Researcher: The target is an N-acetyltransferase domain-containing protein: MLKKRDLHDSHVLYELMVDPAVFPFVRQKASSYEEFLFLTKQTIEAEERGELISRTILDEWGNPIGTITLFDIQEKAGFLGTWLGKPYHGKGYNKLAKDAFFSELFYELDIETIFMRIRKENIRSIKAAEKLEYVSLANETRKAVYDQINIQEEVYNLYEISKDQYTLSTMRDATFQDAHHLKEA

The starting binder is: MDEELEMKVQYFVILLREFFKLAKDFKQVKKNKKNGKSSDENVKKSKKDLLKQFKMLIEYAPELFEAVEEYVEKHGGGEEFIKLFFKELLK

Predicted starting complex, target first:
């Protein structure tokens, strides 16, 4: 479940974010609770200006467990950043959050493209991304974006999720399920 | 308009848009390989993706055609289909 960012969640989120299992993977790092509050306020204000879209990820009981954000929105495209607190890893929250967020982005918030950047040495994350039907390697097909994220050193692969790819994947899954039901007659 | 026809037109148009996008991508990857900026493996993958999309488009076309025929038979014309098709295509 997702909700808009809220300063009241800051203490819980900060404690989750500083864990060594989480902190290295957080795009917008904070070195203190005060910095985290300031960055959270800036994030809320930036969303009001249309520069990003950010949500707090909640568990089944409404507890804040992480964040999911589309950063640097330009021309209906942005960069995905997400993290979950350590106790919530490996429990399916990441998939649930992404499913909800992508649907909101594409169908309610007028986003057309979601970019992901994954370090080339991060084989596990690359394999995970390439398993998703709606994710495409974009190193050559979005060359300007690829060069921008690799301007100092060539360390990232660029991945793209387009609204059309996501929609086709969603519609195929529904069609497959209907065809499977008819087979049992 | 029939909601089922509208959904099928939307799905077909999205398949067609993705096919054109992949065709453009393939052309770019071939150009990059010619300029020494890509590999035969990348060209083969891009081609495979394009042909897979084309196959999906061709395999779906009969389902859309049947829905259009049924609509035209019920309503005596295809004007609304043409309007919807181009509306979706030009998004």
């Amino acid at each position: 479940m997702l909700k808009k960012r809220d300063l009241h969640d800051s203490h819980v989120l900060y404690e989750l974010m500083v864990d060594p299992a989480v902190f290295p993977f957080v795009r917008q790092k904070a070195s203190s609770y005060e910095e985290f509050l300031f960055l959270t306020k800036q994030t809320i204000e930036a969303e009001e200006r249309g520069e990003l879209i950010s949500r707090t990820i909640l568990d089944e009981w409404g507890n804040p467990i992480g964040t999911i954000t589309l950063f640097d929105i330009q021309e209906k495209a942005g960069f995905l950043g997400t993290w979950l607190g350590k106790p919530y890893h490996g429990k399916g929250y990441n998939k649930l959050a992404k499913d909800a967020f992508f649907s909101e982005l594409f169908y309610e918030l007028d986003i057309e493209t979601i970019f992901m950047r994954i370090r080339k040495e991060n084989i596990r994350s690359i394999k995970a991304a390439e398993k998703l039907e709606y994710v495409s390697l974009a190193n050559e097909t979005r060359k300007a974006v690829y060069d921008q994220i690799n301007i100092q050193e060539e360390v990232y692969n660029l991945y793209e999720i387009s609204k059309d790819q996501y929609t086709l994947s969603t519609m195929r899954d529904a069609t497959f399920q209907d065809a499977h039901h008819l087979k049992e007659a | 308009m029939d909601e089922e026809l509208e959904m099928k037109v939307q799905y077909f148009v999205i398949l067609l848009r993705e096919f054109f996008k992949l065709a453009k991508d393939f052309k770019q990857v071939k150009k990059n390989k010619k300029n020494g900026k890509s590999s035969d493996e990348n060209v083969k993958k891009s081609k495979k993706d394009l042909l897979k999309q084309f196959k999906m488009l061709i395999e779906y076309a009969p389902e859309l055609f049947e829905a259009v025929e049924e609509y035209v038979e019920k309503h005596g014309g295809g004007e609304e289909f043409i309007k919807l098709f181009f509306k979706e295509l030009l998004k």

Modeller: All structures and binding effects discussed here are computed predictions, not experimental measurements.

Researcher: Good or bad for predicted binding: E to K at binder position 4, with E to L at 18?

Modeller: Good, and both are carried forward. Binder E18 hydrogen-bonds to target Q165 but sits near the negative D164. Leucine gives up that bond and packs against target D164, Q165 and L168. Relief of charge repulsion is a likely explanation, though K4, which has no lasting target contact, could contribute.

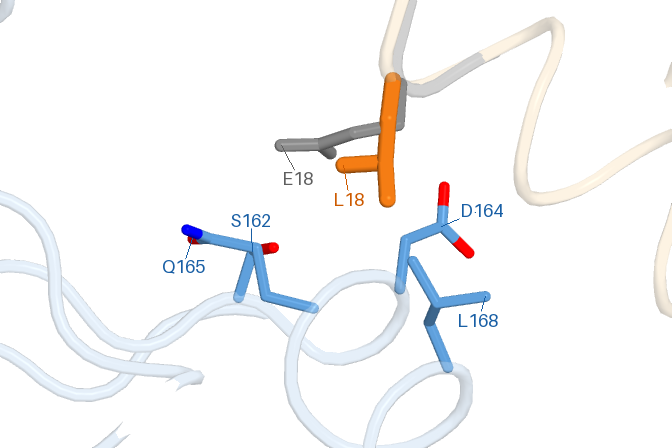
E to L at binder position 18, old side chain gray and new orange, with target D164, Q165 and L168 in blue. Dashes in these pictures mark polar contacts in a single prediction; some don't hold up in repeat predictions, and the text doesn't count them.

Researcher: Where does I to L at 14, with Y to W at 60, land relative to the best design so far?

Modeller: Below it in the predictions. Binder L14 keeps isoleucine's partners, target D164, T167 and L168, while W60 newly reaches target F176. Binder Y11 gains a hydrogen bond to target R172, but L18 loses its packing on target D164. These mixed changes leave the cause unclear.

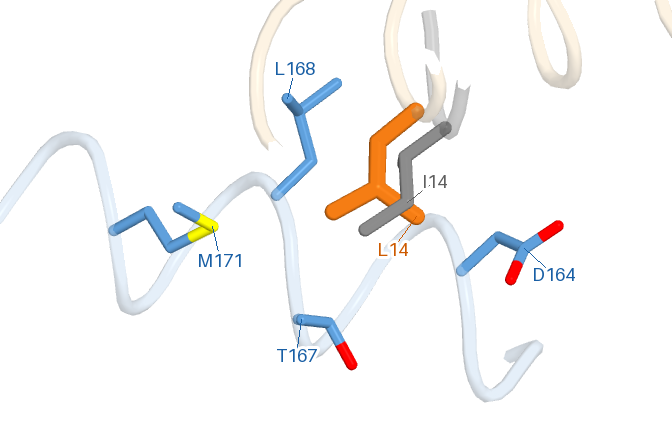
I to L at position 14, with target D164, T167, L168 and M171.

Researcher: Is F to A at 12, with L to E at 18, predicted to bind more tightly?

Modeller: No, less tightly. Glutamate regains its hydrogen bond to target Q165, but again puts negative charge beside D164, which probably outweighs it. Position 12 has no stable target contact, though losing its ring might disturb the binder's fold.

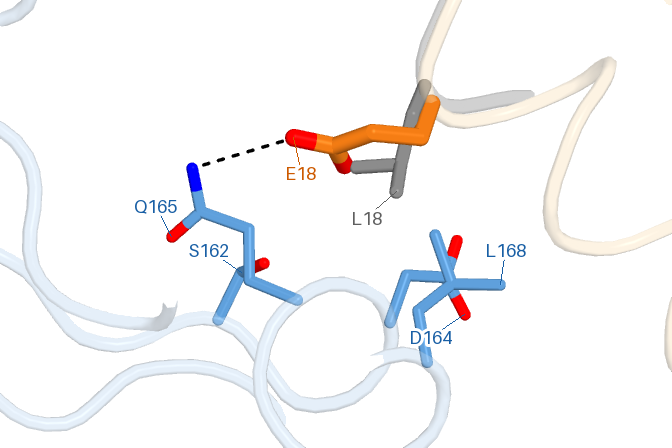
L to E at position 18, with target D164, Q165 and L168.

Researcher: Give a verdict on Q to R at 28, with Q to E at 53: tighter, looser or the same?

Modeller: Looser, as modelled. Binder Q28 only brushes target E140, whereas arginine lies against T141 and hydrogen-bonds to its backbone. Binder E53 just reaches target L168. Meanwhile, binder N32 loses its hydrogen bond to target E140, which may cost more than is gained.

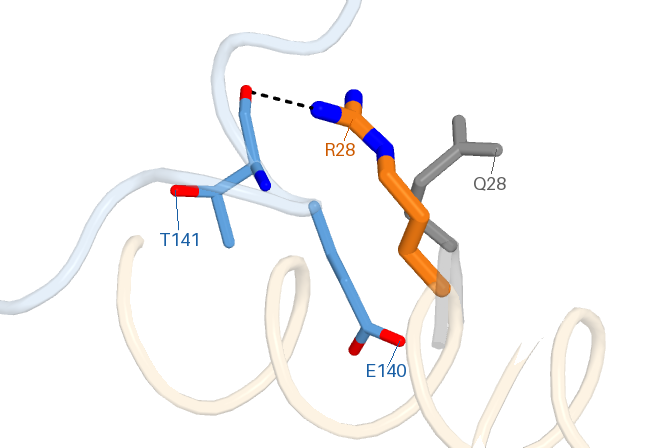
Q to R at position 28, with target E140 and T141.

Researcher: Briefly, what do L to E at 18 and Q to R at 28 do to predicted binding?

Modeller: They impair it greatly. No reliable binding arrangement emerges, so there are no new contacts to interpret. Both substitutions appear in earlier setbacks, and their costs may add up.

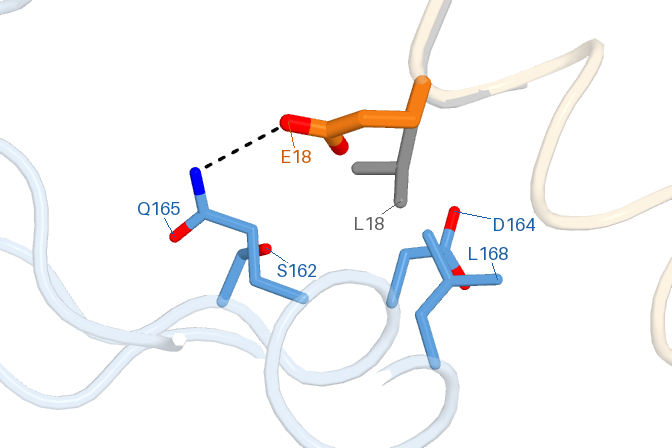
L to E at position 18, near target S162, D164, Q165 and L168.

Researcher: Is Y to L at 11, with S to A at 38, a predicted improvement?

Modeller: No, a step backward. Tyrosine rests against target L168, M171 and R172, while the smaller leucine only grazes the first two. In the binder's loop, alanine lacks the hydroxyl that bonds to target E140. Binder N42 also loses its bond to E140. Either site could explain the decline.

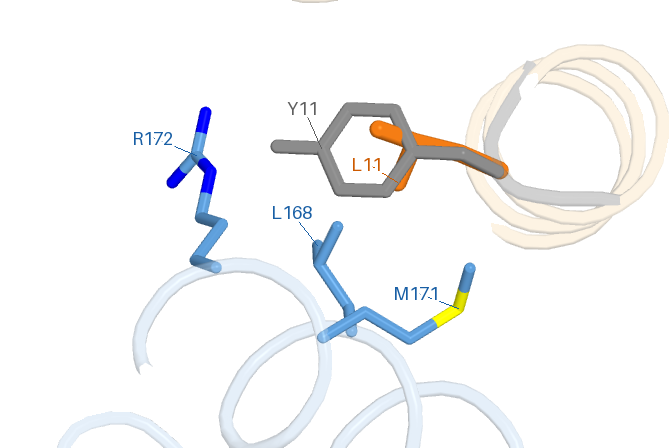
Y to L at position 11, with target L168, M171 and R172.

Researcher: Good or bad for predicted binding: R to L at 17, with M to I at 56?

Modeller: Very bad, and the binder cannot be placed with confidence. Leucine cannot replace the salt bridge from binder R17 to target D164. That seems the likelier cause, since binder M56 only skims target L168 and R172, but the two effects are not separated.

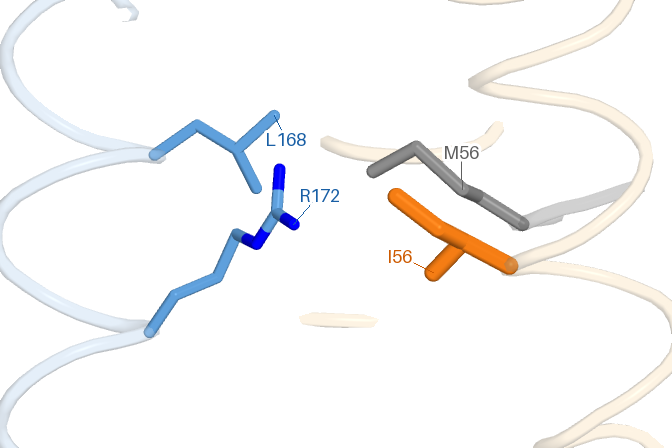
M to I at position 56, overlaid on the earlier design's pose, with target L168 and R172.

Researcher: Where does K to I at 4, with M to F at 56, land in the predictions?

Modeller: Below the best design so far. Phenylalanine packs against target R172, which methionine hardly reaches, and position 4 still has no persistent contact. The contacts do not explain the drop.

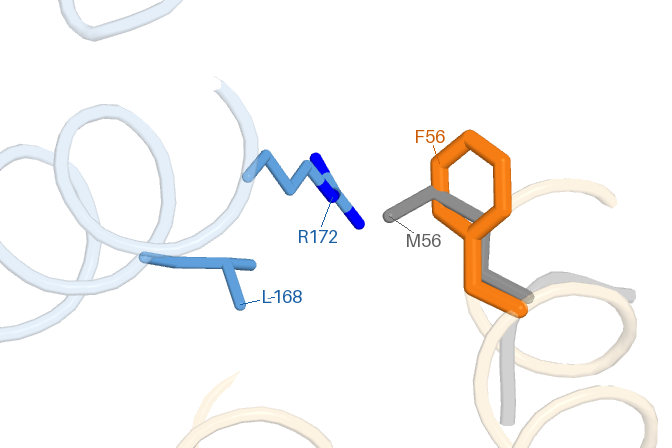
M to F at position 56, with target L168 and R172.

Researcher: Is I to V at 14, with L to G at 18, expected to bind more tightly?

Modeller: No, far less tightly, with no dependable pose. Both substitutions shrink side chains that cover the target helix around D164 and L168. Glycine may also destabilize the binder's first helix.

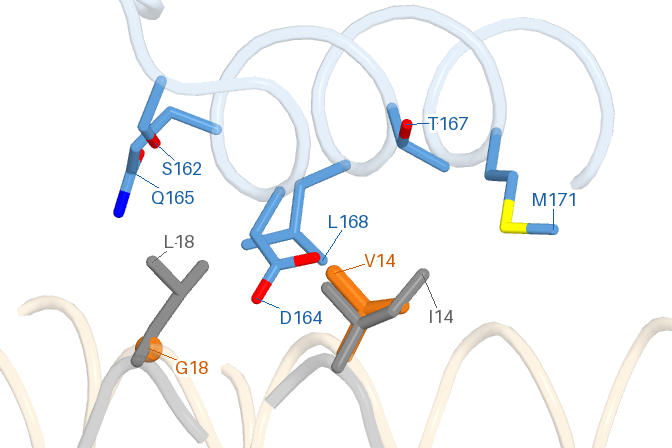
I to V at position 14 and L to G at 18, with target D164, Q165, T167 and L168.

Researcher: Your verdict on K to L at 8, with Q to E at 53: tighter, looser or the same?

Modeller: Much tighter in the prediction, so both are kept. The binder shifts, and position 53, previously without a steady partner, hydrogen-bonds to the hydroxyl of target S136. The backbone of binder K37 bonds to target K143, and contacts around target E140 rearrange. Position 8 has no stable contact before or after. Still, E53 appears earlier in a losing variant, alongside R28, so the credit belongs to the pair.

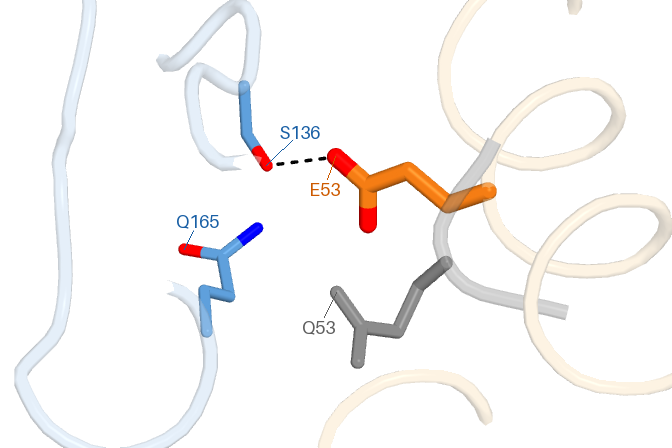
Q to E at position 53, the old binder overlaid on the new pose, with target S136 and Q165.

Researcher: Briefly, how do I to L at 14 and L to E at 18 affect predicted binding?

Modeller: They impair it severely. Binder L14 adds a contact with target M171, but E18 keeps only target L168, losing D164 and Q165. The pose moves, breaking the bonds from binder K37 and N42 to target K143 and Y146. This again suggests that glutamate suits position 18 poorly.

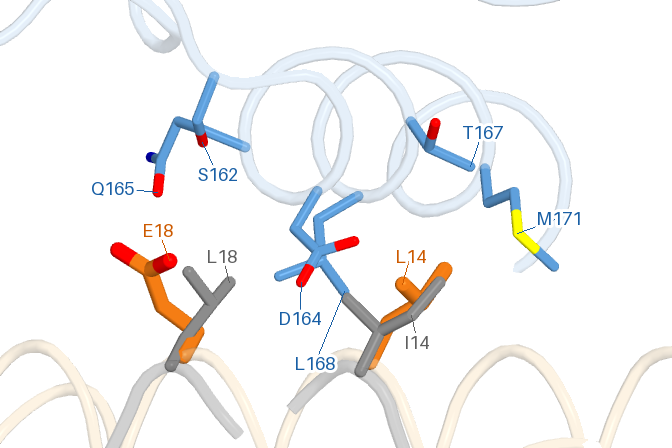
I to L at position 14 and L to E at 18, with target D164, Q165, L168 and M171.

Researcher: Is R to Y at 17, with K to L at 52, predicted to be an improvement?

Modeller: No, a large step backward, leaving no trustworthy pose. Tyrosine lacks the charge to pair with target D164, and leucine cannot donate lysine's hydrogen bond to the backbone of target E130. Either loss could matter.

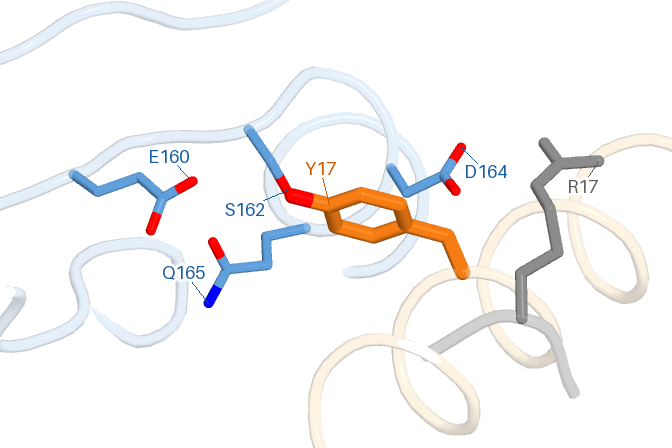
R to Y at position 17, overlaid on the earlier design's pose, with target E160, D164 and Q165.

Researcher: Good or bad for predicted binding: Q to E at 28, with D to E at 49?

Modeller: Neither, so they are not kept. Binder E28 packs against target T141. Binder E49 still touches target L137, but loses aspartate's bond to its backbone and approaches the negative E130. A new salt bridge from binder D25 to target R142 may help offset this and lost hydrogen bonds elsewhere.

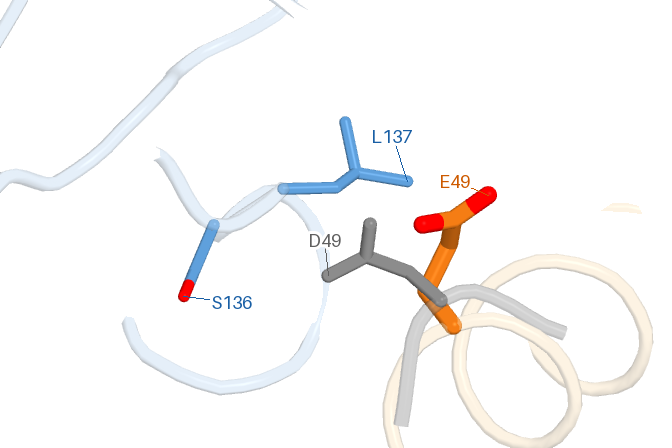
D to E at position 49, with target S136 and L137.

Researcher: Where does Q to I at 10, with Y to W at 60, land in the predictions?

Modeller: On par with the best design so far, which stays. In the current pose, binder Y60 lies against target L168, R172 and F176 and bonds to the R172 backbone. Tryptophan retains only the L168 and R172 packing, apparently at little cost. Position 10 has no regular target partner.

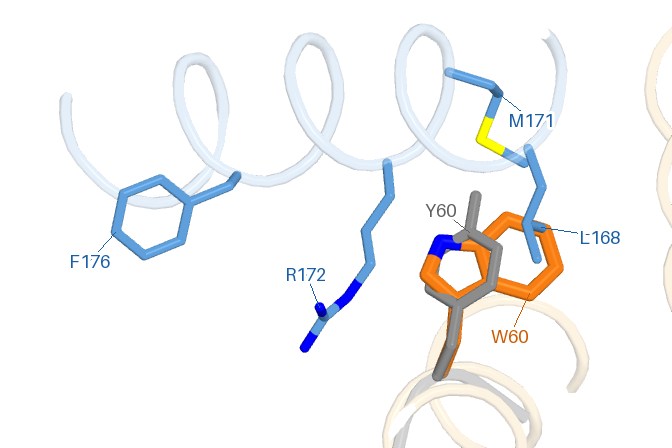
Y to W at position 60, with target L168, R172 and F176.

Researcher: Is L to M at 5, with Y to W at 60, predicted to bind more tightly?

Modeller: No, about as tightly, and neither is kept. Tryptophan again covers target L168 and R172, adding E133 while losing F176 and the backbone bond. Neither residue at position 5 steadily engages the target.

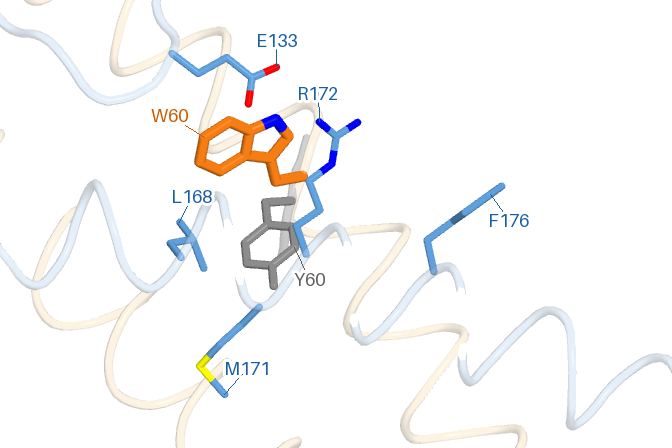
Y to W at position 60, with target E133, L168, R172 and F176.

Researcher: Tighter, looser or the same: K to M at 45, with Y to W at 60?

Modeller: About the same, as computed, so the design stays unchanged. Either side chain at 45 only brushes the target near L137 and N157. Tryptophan now covers target E133, L168, R172 and F176 without tyrosine's hydrogen bond, suggesting that either aromatic ring serves in this pose.

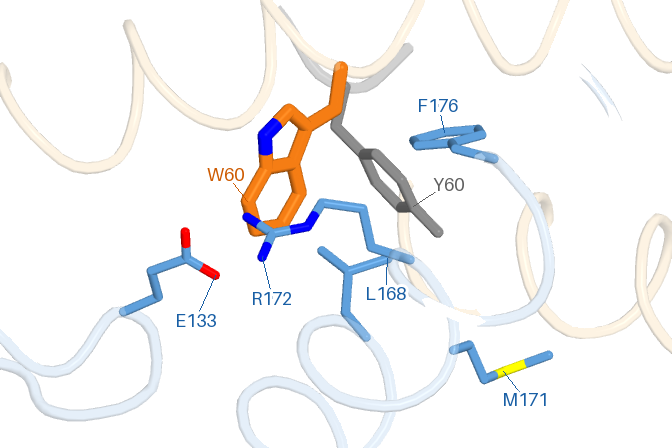
Y to W at position 60, among target E133, L168, M171, R172 and F176.

Researcher: Briefly, what do S to I at 46 and E to S at 63 do to predicted binding?

Modeller: They impair it greatly. Isoleucine keeps serine's contact with target E140 and adds L137, but binder S63 loses glutamate's salt bridge to target R172 and its packing against F176. The pose shifts, and binder N42 loses its bonds to target Y146 and E154. Lost charge pairing, added bulk or both may be responsible.

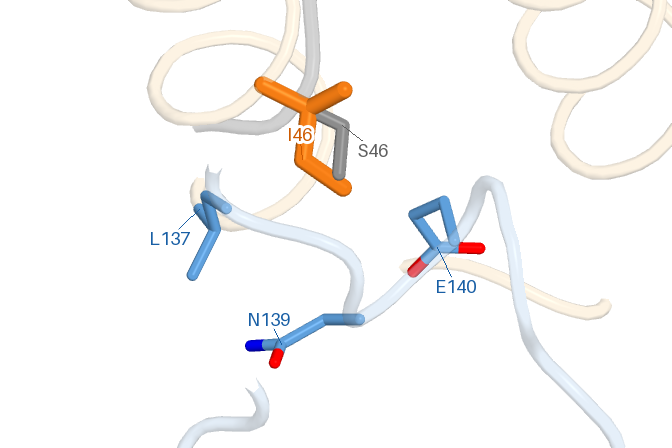
S to I at position 46, with target L137, N139 and E140.

Researcher: Which design is best overall?

Modeller: The one combining E to K at 4, K to L at 8, E to L at 18 and Q to E at 53. It is predicted to bind far better than the start, with a confidently modelled interface: MDEKLEMLVQYFVILLRLFFKLAKDFKQVKKNKKNGKSSDENVKKSKKDLLKEFKMLIEYAPELFEAVEEYVEKHGGGEEFIKLFFKELLK

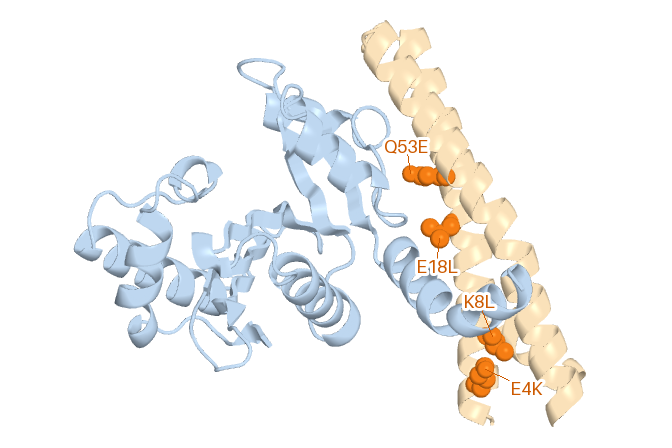
The final complex, target pale blue and binder pale orange, with side chains that differ from the start as orange spheres.

Researcher: What does this target want from a binder?

Modeller: Because substitutions come in pairs, individual preferences are inferences. On the binder's first helix, the predictions favor substantial hydrophobic side chains, Y11, I14 and L18, against the target helix from D164 to M171. Beside them, positive R17 and K21 pair with target D164 and E160.

Around the binder's loop, they favor small polar residues: N32 and S38 bond to target E140, and N42 to target N139, Y146 and E154. On the second helix, D49, K52 and E53 hydrogen-bond to target L137, E130 and S136, respectively, while an aromatic residue at 60 and negative E63 engage target R172.

The predictions disfavor an acid at 18, smaller side chains at 11, 14 or 18, and removing the charge at 17 or 63. Extra packing brings no dependable gain, especially when existing hydrogen bonds or salt bridges are lost.